Researcher: The target is a C2H2-type domain-containing protein: MLTIDCKDVLSIKNELLVYVADKVAAIPTLKQHQFTLSTFDDDDIIDADLVISAIKEYLDSIDEGKNFAVISNDRKINITSISGRVIERESVEQSEMFTCTHCGFVTRYQVELNVHMRIHYL

The starting nanobody, numbered sequentially rather than by an antibody scheme, is: EVQLVESGGGLVQPGGSLRLSCTASGMISFIFAMGWYRQAPGNQRELAATIFFSGRTKYADSVKGRFTISRDKNTVYLQMNSLKPEDTAVYYCHLVSLSGDDGFEDYWGQGTQVTVSS

Predicted complex (target, then binder):
């Protein structure tokens, strides 16, 4: 079990959750400003270095990599703003469909499209 | 309410093949993952295969190379080849979906029996 604290990146918490959980093939559980990664197989241990790498990769893909530090301590990873940077996201409108311009993938959820678009380039 | 409908189980000889399917219906939001877990008598439920929204897959070591998972929209398929008696189990469809701001919810099918016996 590994916990990621998104207190300083709340606006992208769900994007990070989806990207990172997919990258490490883990099941996420969301609680306020944190998410926890776990597996169904108790013998599997999630590699914290792989998770840190995935977080940094995602932040770099949105040009925020140098604005945040990703630091682990005892199965908890903190994402801390170095510069006071706040990442903003637009509100999701319920009646809209979002379409990937690269492959035509369609979703009702902005967070799904955002992560989908980044996976194309990473 | 989300419903998972499984089909494709049955009795097959060792070395044979089966294809399981599971369709998710109801008020389904973003589907993060769909997959198959199995439970043999006297054992705990274990992962057989999962496919993520990105197309990434995860297989148990015991089924790698023999099982193939795929997904088309709300339907997941498990192609099981070169079946062995140790593959005998109840196979459960599993869905992981984003549910509002409360995080991810998971759903389970009723299960379909796969029996590999001569």
């Amino acid at each position: 079990m590994l916990t990621i604290d998104c207190k300083d990146v709340l606006s992208i918490k769900n994007e990070l959750l989806v990207y990172v959980a997919d990258k490490v093939a883990a099941i996420p559980t969301l609680k306020q400003h944190q998410f926890t990664l776990s597996t169904f197989d108790d013998d599997d241990i999630i590699d914290a270095d792989l998770v840190i790498s995935a977080i940094k990769e995602y932040l770099d893909s949105i040009d925020e990599g140098k604005n945040f530090a990703v630091i682990s301590n005892d199965r908890k990873i903190n994402i801390t703003s170095i510069s006071g940077r706040v990442i903003e996201r637009e509100s999701v409108e319920q009646s809209e469909m979002f379409t990937c311009t690269h492959c035509g993938f369609v979703t009702r959820y902005q967070v799904e499209l955002n992560v989908h678009m980044r996976i194309h380039y990473l | 309410e989300v419903q998972l409908v499984e089909s494709g189980g049955g009795l097959v000889q060792p070395g044979g093949s089966l294809r399981l399917s599971c369709t998710a219906s109801g008020m389904i939001s973003f589907i993060f993952a769909m997959g198959w877990y199995r439970q043999a008598p006297g054992n705990q439920r274990e992962l057989a295969a999962t496919i993520f929204f990105s197309g990434r897959t995860k297989y148990a070591d015991s089924v790698k190379g023999r099982f193939t998972i795929s997904r088309d929209k709300n339907t997941v398929y498990l192609q099981m080849n070169s079946l062995k008696p140790e593959d005998t189990a109840v196979y459960y469809c599993h869905l992981v979906s984003l549910s509002g701001d409360d995080g991810f919810e998971d759903y389970w099918g009723q299960g379909t029996q796969v029996t590999v016996s001569s």

Modeller: Every structure and binding effect here is a computer prediction, not a measurement.

Researcher: Is the binder mutation R56I likely to hurt the interaction?

Modeller: Yes, it is predicted to hurt. In CDR2, R56 forms a salt bridge with target D22 and hydrogen-bonds to its backbone, despite the like charge of target K23 nearby. Isoleucine's side chain can do neither, which may explain the loss, though the variant's pose is uncertain.

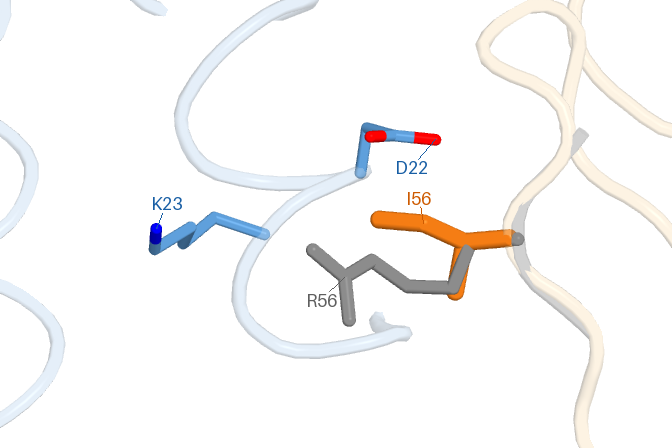
R56I is laid onto the earlier pose near target D22 and K23, with the old side chain gray, the new one orange and target residues blue. Throughout, dashed lines are the polar contacts of just the one model drawn; the text follows the consensus of the predictions, so the two can differ.

Researcher: Any binding penalty from F52Y?

Modeller: Yes, a predicted penalty. F52 in CDR2 rests against target D22 and A25. There may be no room for an added hydroxyl, but no reliable pose shows this.

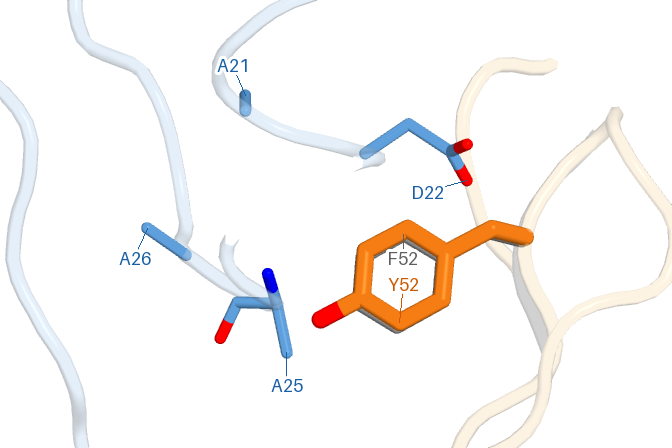
F52Y is shown with target A21, D22, A25 and A26.

Researcher: Would F30Y hurt the binder's grip?

Modeller: Yes, it is expected to weaken binding. F30 in CDR1 lies against target V18 and E112. Burying a hydroxyl there could be costly, though the variant cannot be placed with confidence. The starting design remains the current lead.

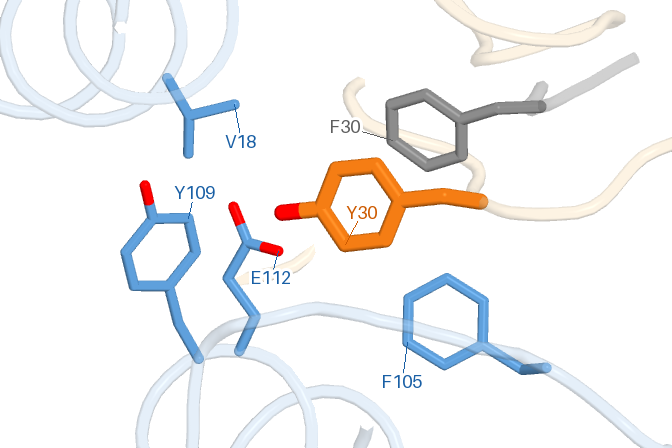
F30Y is shown with target V18, Y109 and E112.

Researcher: Does the variant with L98Y and S99L bind more tightly than the current lead?

Modeller: Yes, it is predicted to, and both CDR3 mutations carry forward. L98 only grazes target V111, whereas Y98 packs against target V18, Y109 and V111 and hydrogen-bonds to N14. L99 brushes target Y109, where serine has no lasting contact. Binder D101 also gains a hydrogen bond to target N14, and binder R56 settles against target K23. Tyrosine seems suited to this hydrophobic patch with a polar edge, but neither mutation can be credited alone.

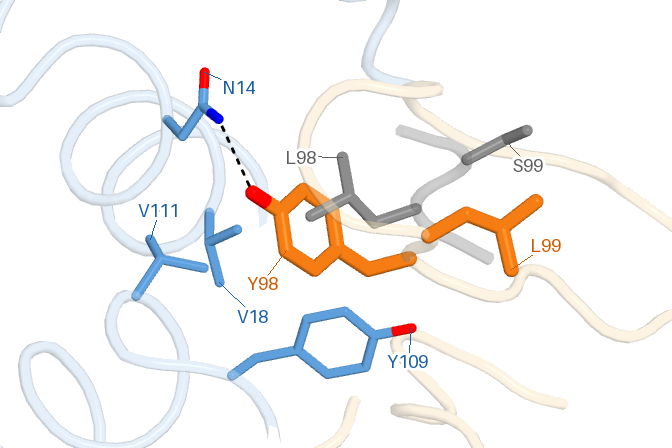
L98Y and S99L are shown with target N14, V18, Y109 and V111.

Researcher: Is the F52L variant a poorer binder?

Modeller: No, it is predicted to be far better, and becomes the current lead. Leucine keeps target D22 and A25, while binder positions 52 and 58 release target F40. Binder A33 now meets F40, framework Y37 hydrogen-bonds to its backbone, and framework L47 reaches target D41. Since the larger tyrosine fares worse, a smaller side chain plausibly lets the nanobody seat against this target loop.

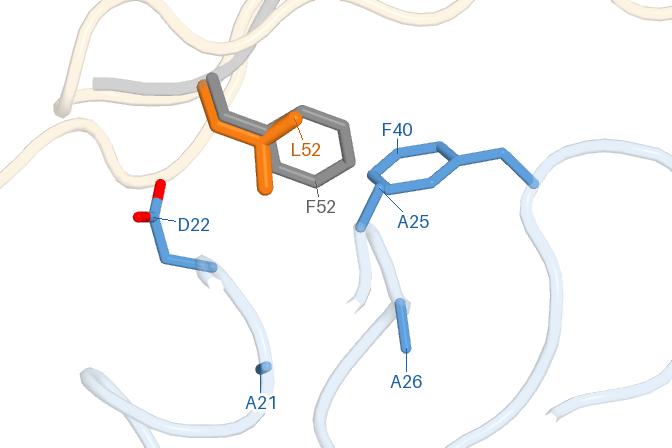
F52L is shown with target D22, A25 and F40.

Researcher: Is A33M an upgrade?

Modeller: No, a predicted downgrade. This CDR1 position still touches target F40, and binder K58 regains it, but the Y37 and L47 framework contacts disappear. The longer methionine may prop the framework away from the loop.

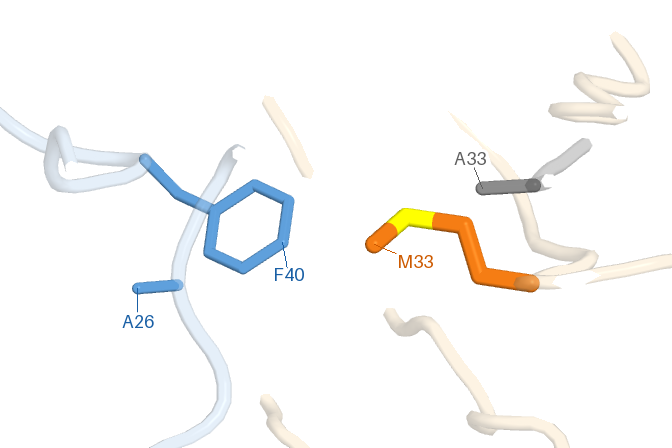
A33M is shown with target A26 and F40.

Researcher: Is V96I likely to hurt the interaction?

Modeller: No, it is predicted to help, and joins the current lead. V96 in CDR3 has no lasting target contact, while isoleucine reaches target I27 and F40. Its extra carbon probably fills a hydrophobic gap.

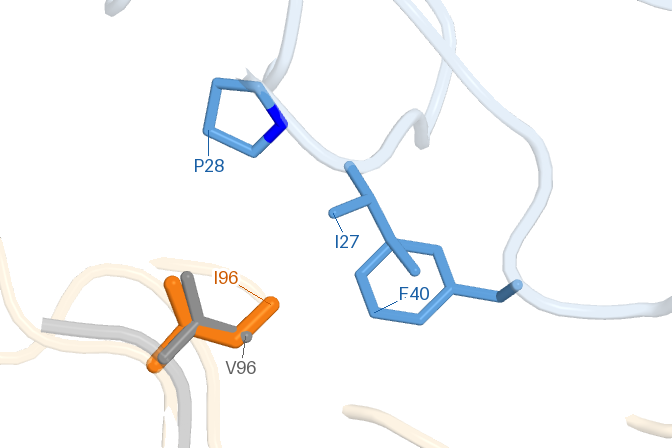
V96I is shown with target I27, P28 and F40.

Researcher: Any penalty from Y98F with L99S?

Modeller: Yes, a predicted penalty. F98 touches target N14 and V111 but loses the N14 hydrogen bond and the packing against V18 and Y109. Binder D101 loses its N14 bond too, and binder F104 leaves target L30. Position 99 grazes target Y109 either way, so the missing hydroxyl is the likelier cause, though the pair leaves that unproven.

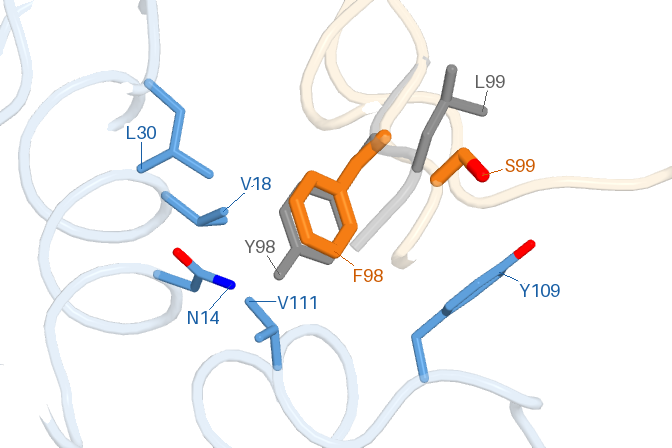
Y98F and L99S are shown with target N14, V18, Y109 and V111.

Researcher: Would E105P with D106H hurt the grip?

Modeller: No, modelled binding holds steady, so the current lead stays. In CDR3, position 105 remains off the target and H106 only skims target I27. A new hydrogen bond from binder S29 to target Y109 brings no evident benefit.

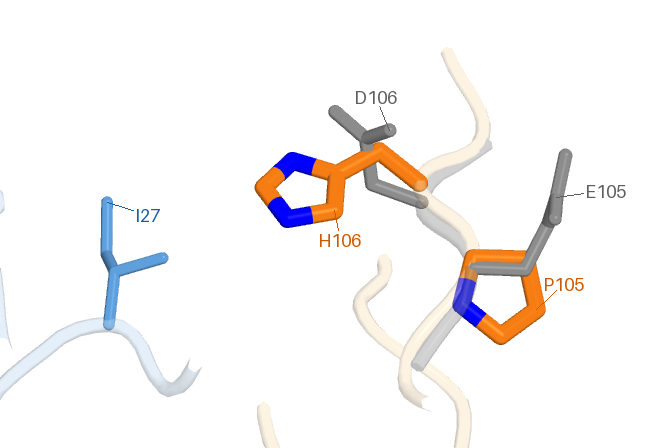
E105P and D106H are shown with target I27.

Researcher: Does the F53K variant bind more tightly?

Modeller: No, predicted binding is far weaker. F53 in CDR2 lies against target E112, V115, H116 and I119 along a helix. Lysine merely brushes target D22 and G104, and the pose shifts. Binder S29 and F30 lose target Y109, and F30 also loses E112. A charged side chain apparently cannot replace that hydrophobic packing.

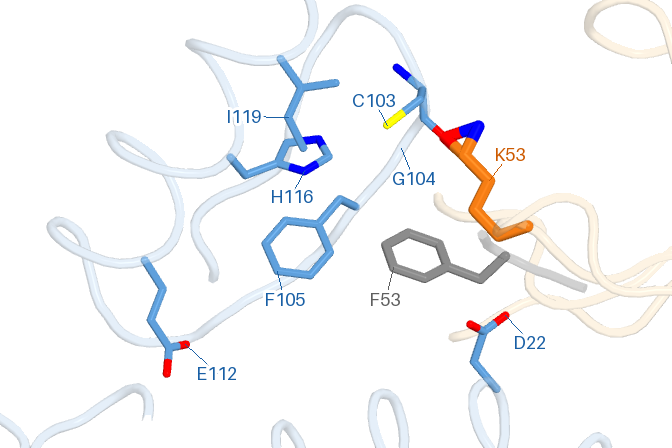
F53K is shown with target D22, G104, E112, H116 and I119.

Researcher: Does E105P alone make a poorer binder?

Modeller: No, a predicted equivalent, and it is not kept. Neither glutamate nor proline engages the target consistently.

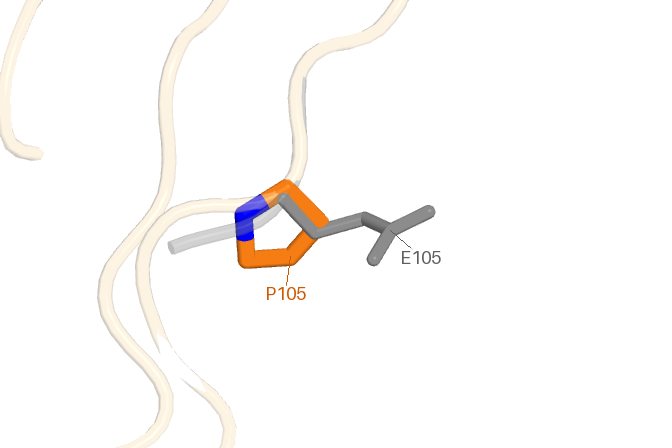
E105P is shown with no target residue close enough to draw.

Researcher: Is D102E an upgrade?

Modeller: No, more of a sidegrade in the predictions. Neither acidic side chain holds a target contact from this CDR3 position, and binder F30 loses target Y109 at no apparent cost.

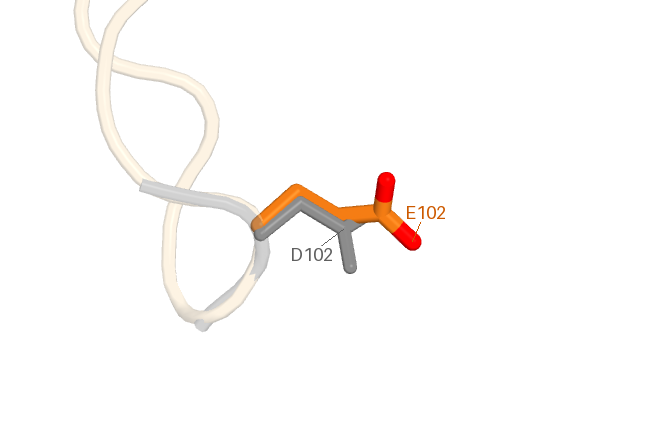
D102E is shown with no target residue in range.

Researcher: Is I28L with E105P likely to hurt?

Modeller: No, the computed interaction stays about the same. Position 28 in CDR1, like 105, lacks a stable target contact before or after. Binder K58 slips off target A25 with little effect.

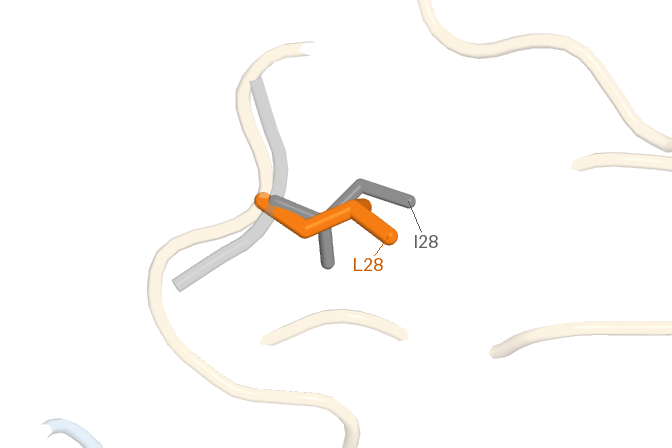
I28L is shown with the old binder laid onto the new pose and no target residue nearby.

Researcher: Any penalty from I28L with S97L?

Modeller: None predicted, and no bonus either. Neither position 28 nor position 97 in CDR3 gains a partner, so the leucines seem to add nothing to the interface. Binder F104 loses target L30 without evident harm.

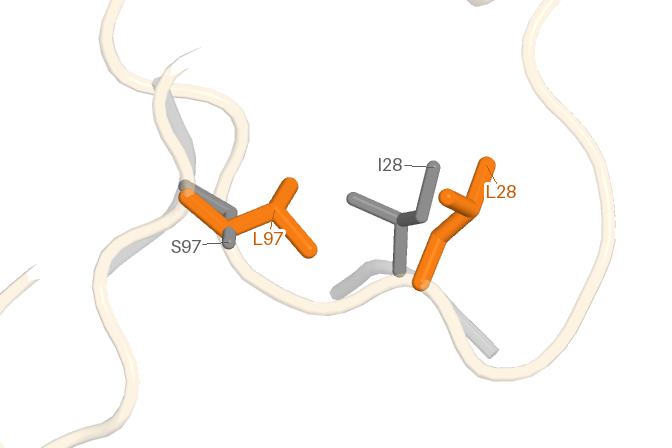
I28L and S97L are shown with no target residue in range.

Researcher: Would F53M hurt the grip?

Modeller: No, binding is expected to hold steady. Methionine keeps target V115 and trades E112, H116 and I119 for V18 and D22. Binder S29 and F30 lose target Y109, and binder F32 loses target V18. Set beside lysine, this suggests that position 53 needs hydrophobic bulk more than a ring.

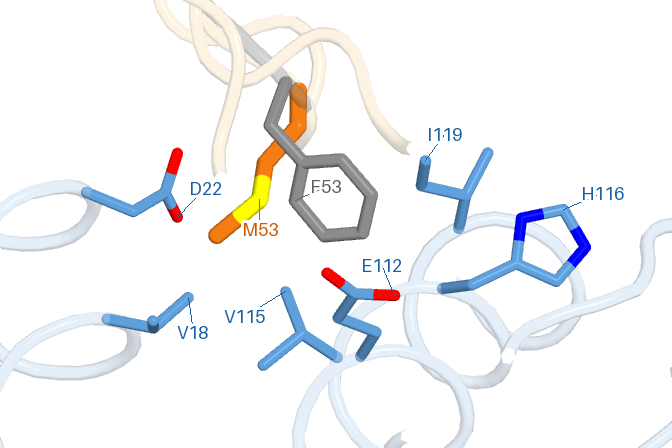
F53M is shown with target V18, D22, E112, V115, H116 and I119.

Researcher: Does the variant with S97L and D102E bind more tightly?

Modeller: No, predicted binding is essentially unchanged. Both positions stay off the interface, and binder K58 loses target A25. None of these neutral variants replaces the current lead.

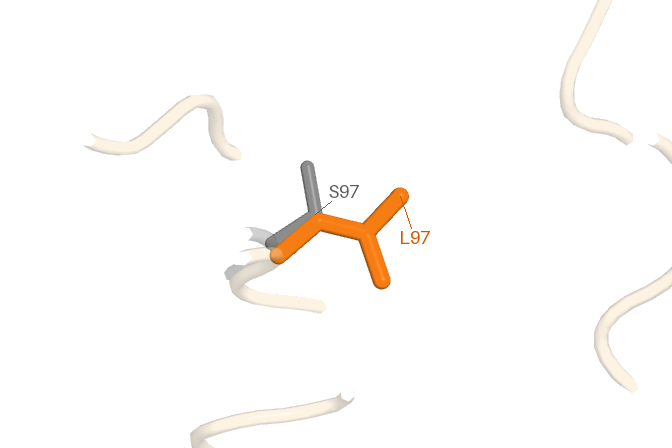
S97L is shown with no target residue nearby.

Researcher: Is the F104Y variant a poorer binder?

Modeller: Yes, it is predicted to be far poorer. F104 in CDR3 nestles among target L17, V18, P28 and L30, and tyrosine keeps all but L30. Binder F32 loses target V18, binder Y98 swaps packing against target Y109 for N14, and binder K58 moves from target A25 to F40. Losing L30 is tolerated in another variant, so the contacts hardly explain so large a drop. Burying a hydroxyl in a nonpolar pocket might.

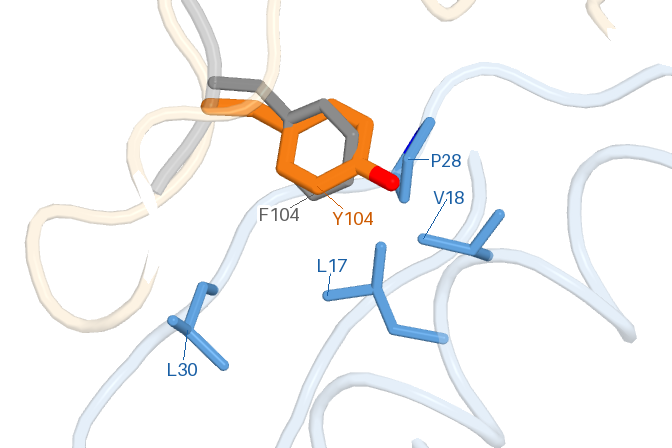
F104Y is shown with target L17, V18, P28 and L30.

Researcher: Which design is best overall?

Modeller: The one carrying F52L, V96I, L98Y and S99L, which has a confidently modelled interface and is predicted to bind far better than the start: EVQLVESGGGLVQPGGSLRLSCTASGMISFIFAMGWYRQAPGNQRELAATILFSGRTKYADSVKGRFTISRDKNTVYLQMNSLKPEDTAVYYCHLISYLGDDGFEDYWGQGTQVTVSS

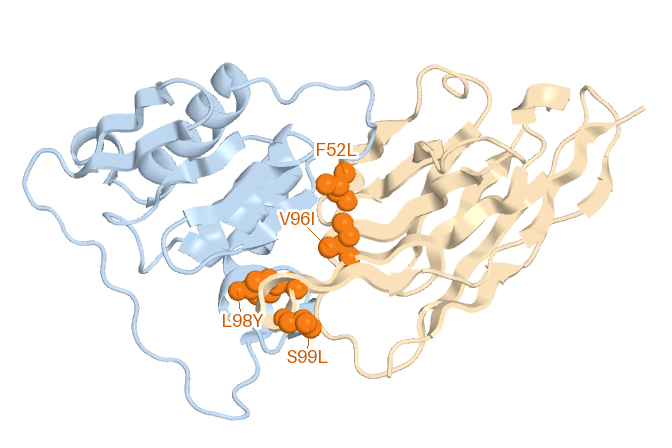
The final complex shows the target in pale blue and the binder in pale orange, with side chains that differ from the start as orange spheres.

Researcher: What does this target want from a binder?

Modeller: The predictions favor well-fitted hydrophobic side chains. Binder position 104 suits phenylalanine in the pocket around target L17 and P28, and position 53 accepts phenylalanine or methionine against target V115. Binder F30 and F32 cover target V18. Around target F40, size seems decisive: the binder does best with leucine at 52, isoleucine at 96 and a small alanine at 33, leaving room for framework Y37 and L47.

Polar contacts complete the favored interface. Binder Y98, introduced with L99, joins D101 in hydrogen-bonding to target N14. Binder S54 and R56 bond to target D22, and binder K58 pairs with target D44.

The predictions argue against tyrosine at binder positions 30, 52 and especially 104, lysine at 53, methionine at 33 and isoleucine at 56. The substitutions at 28, 97, 102, 105 and 106, which scarcely meet the target, offer no expected gain.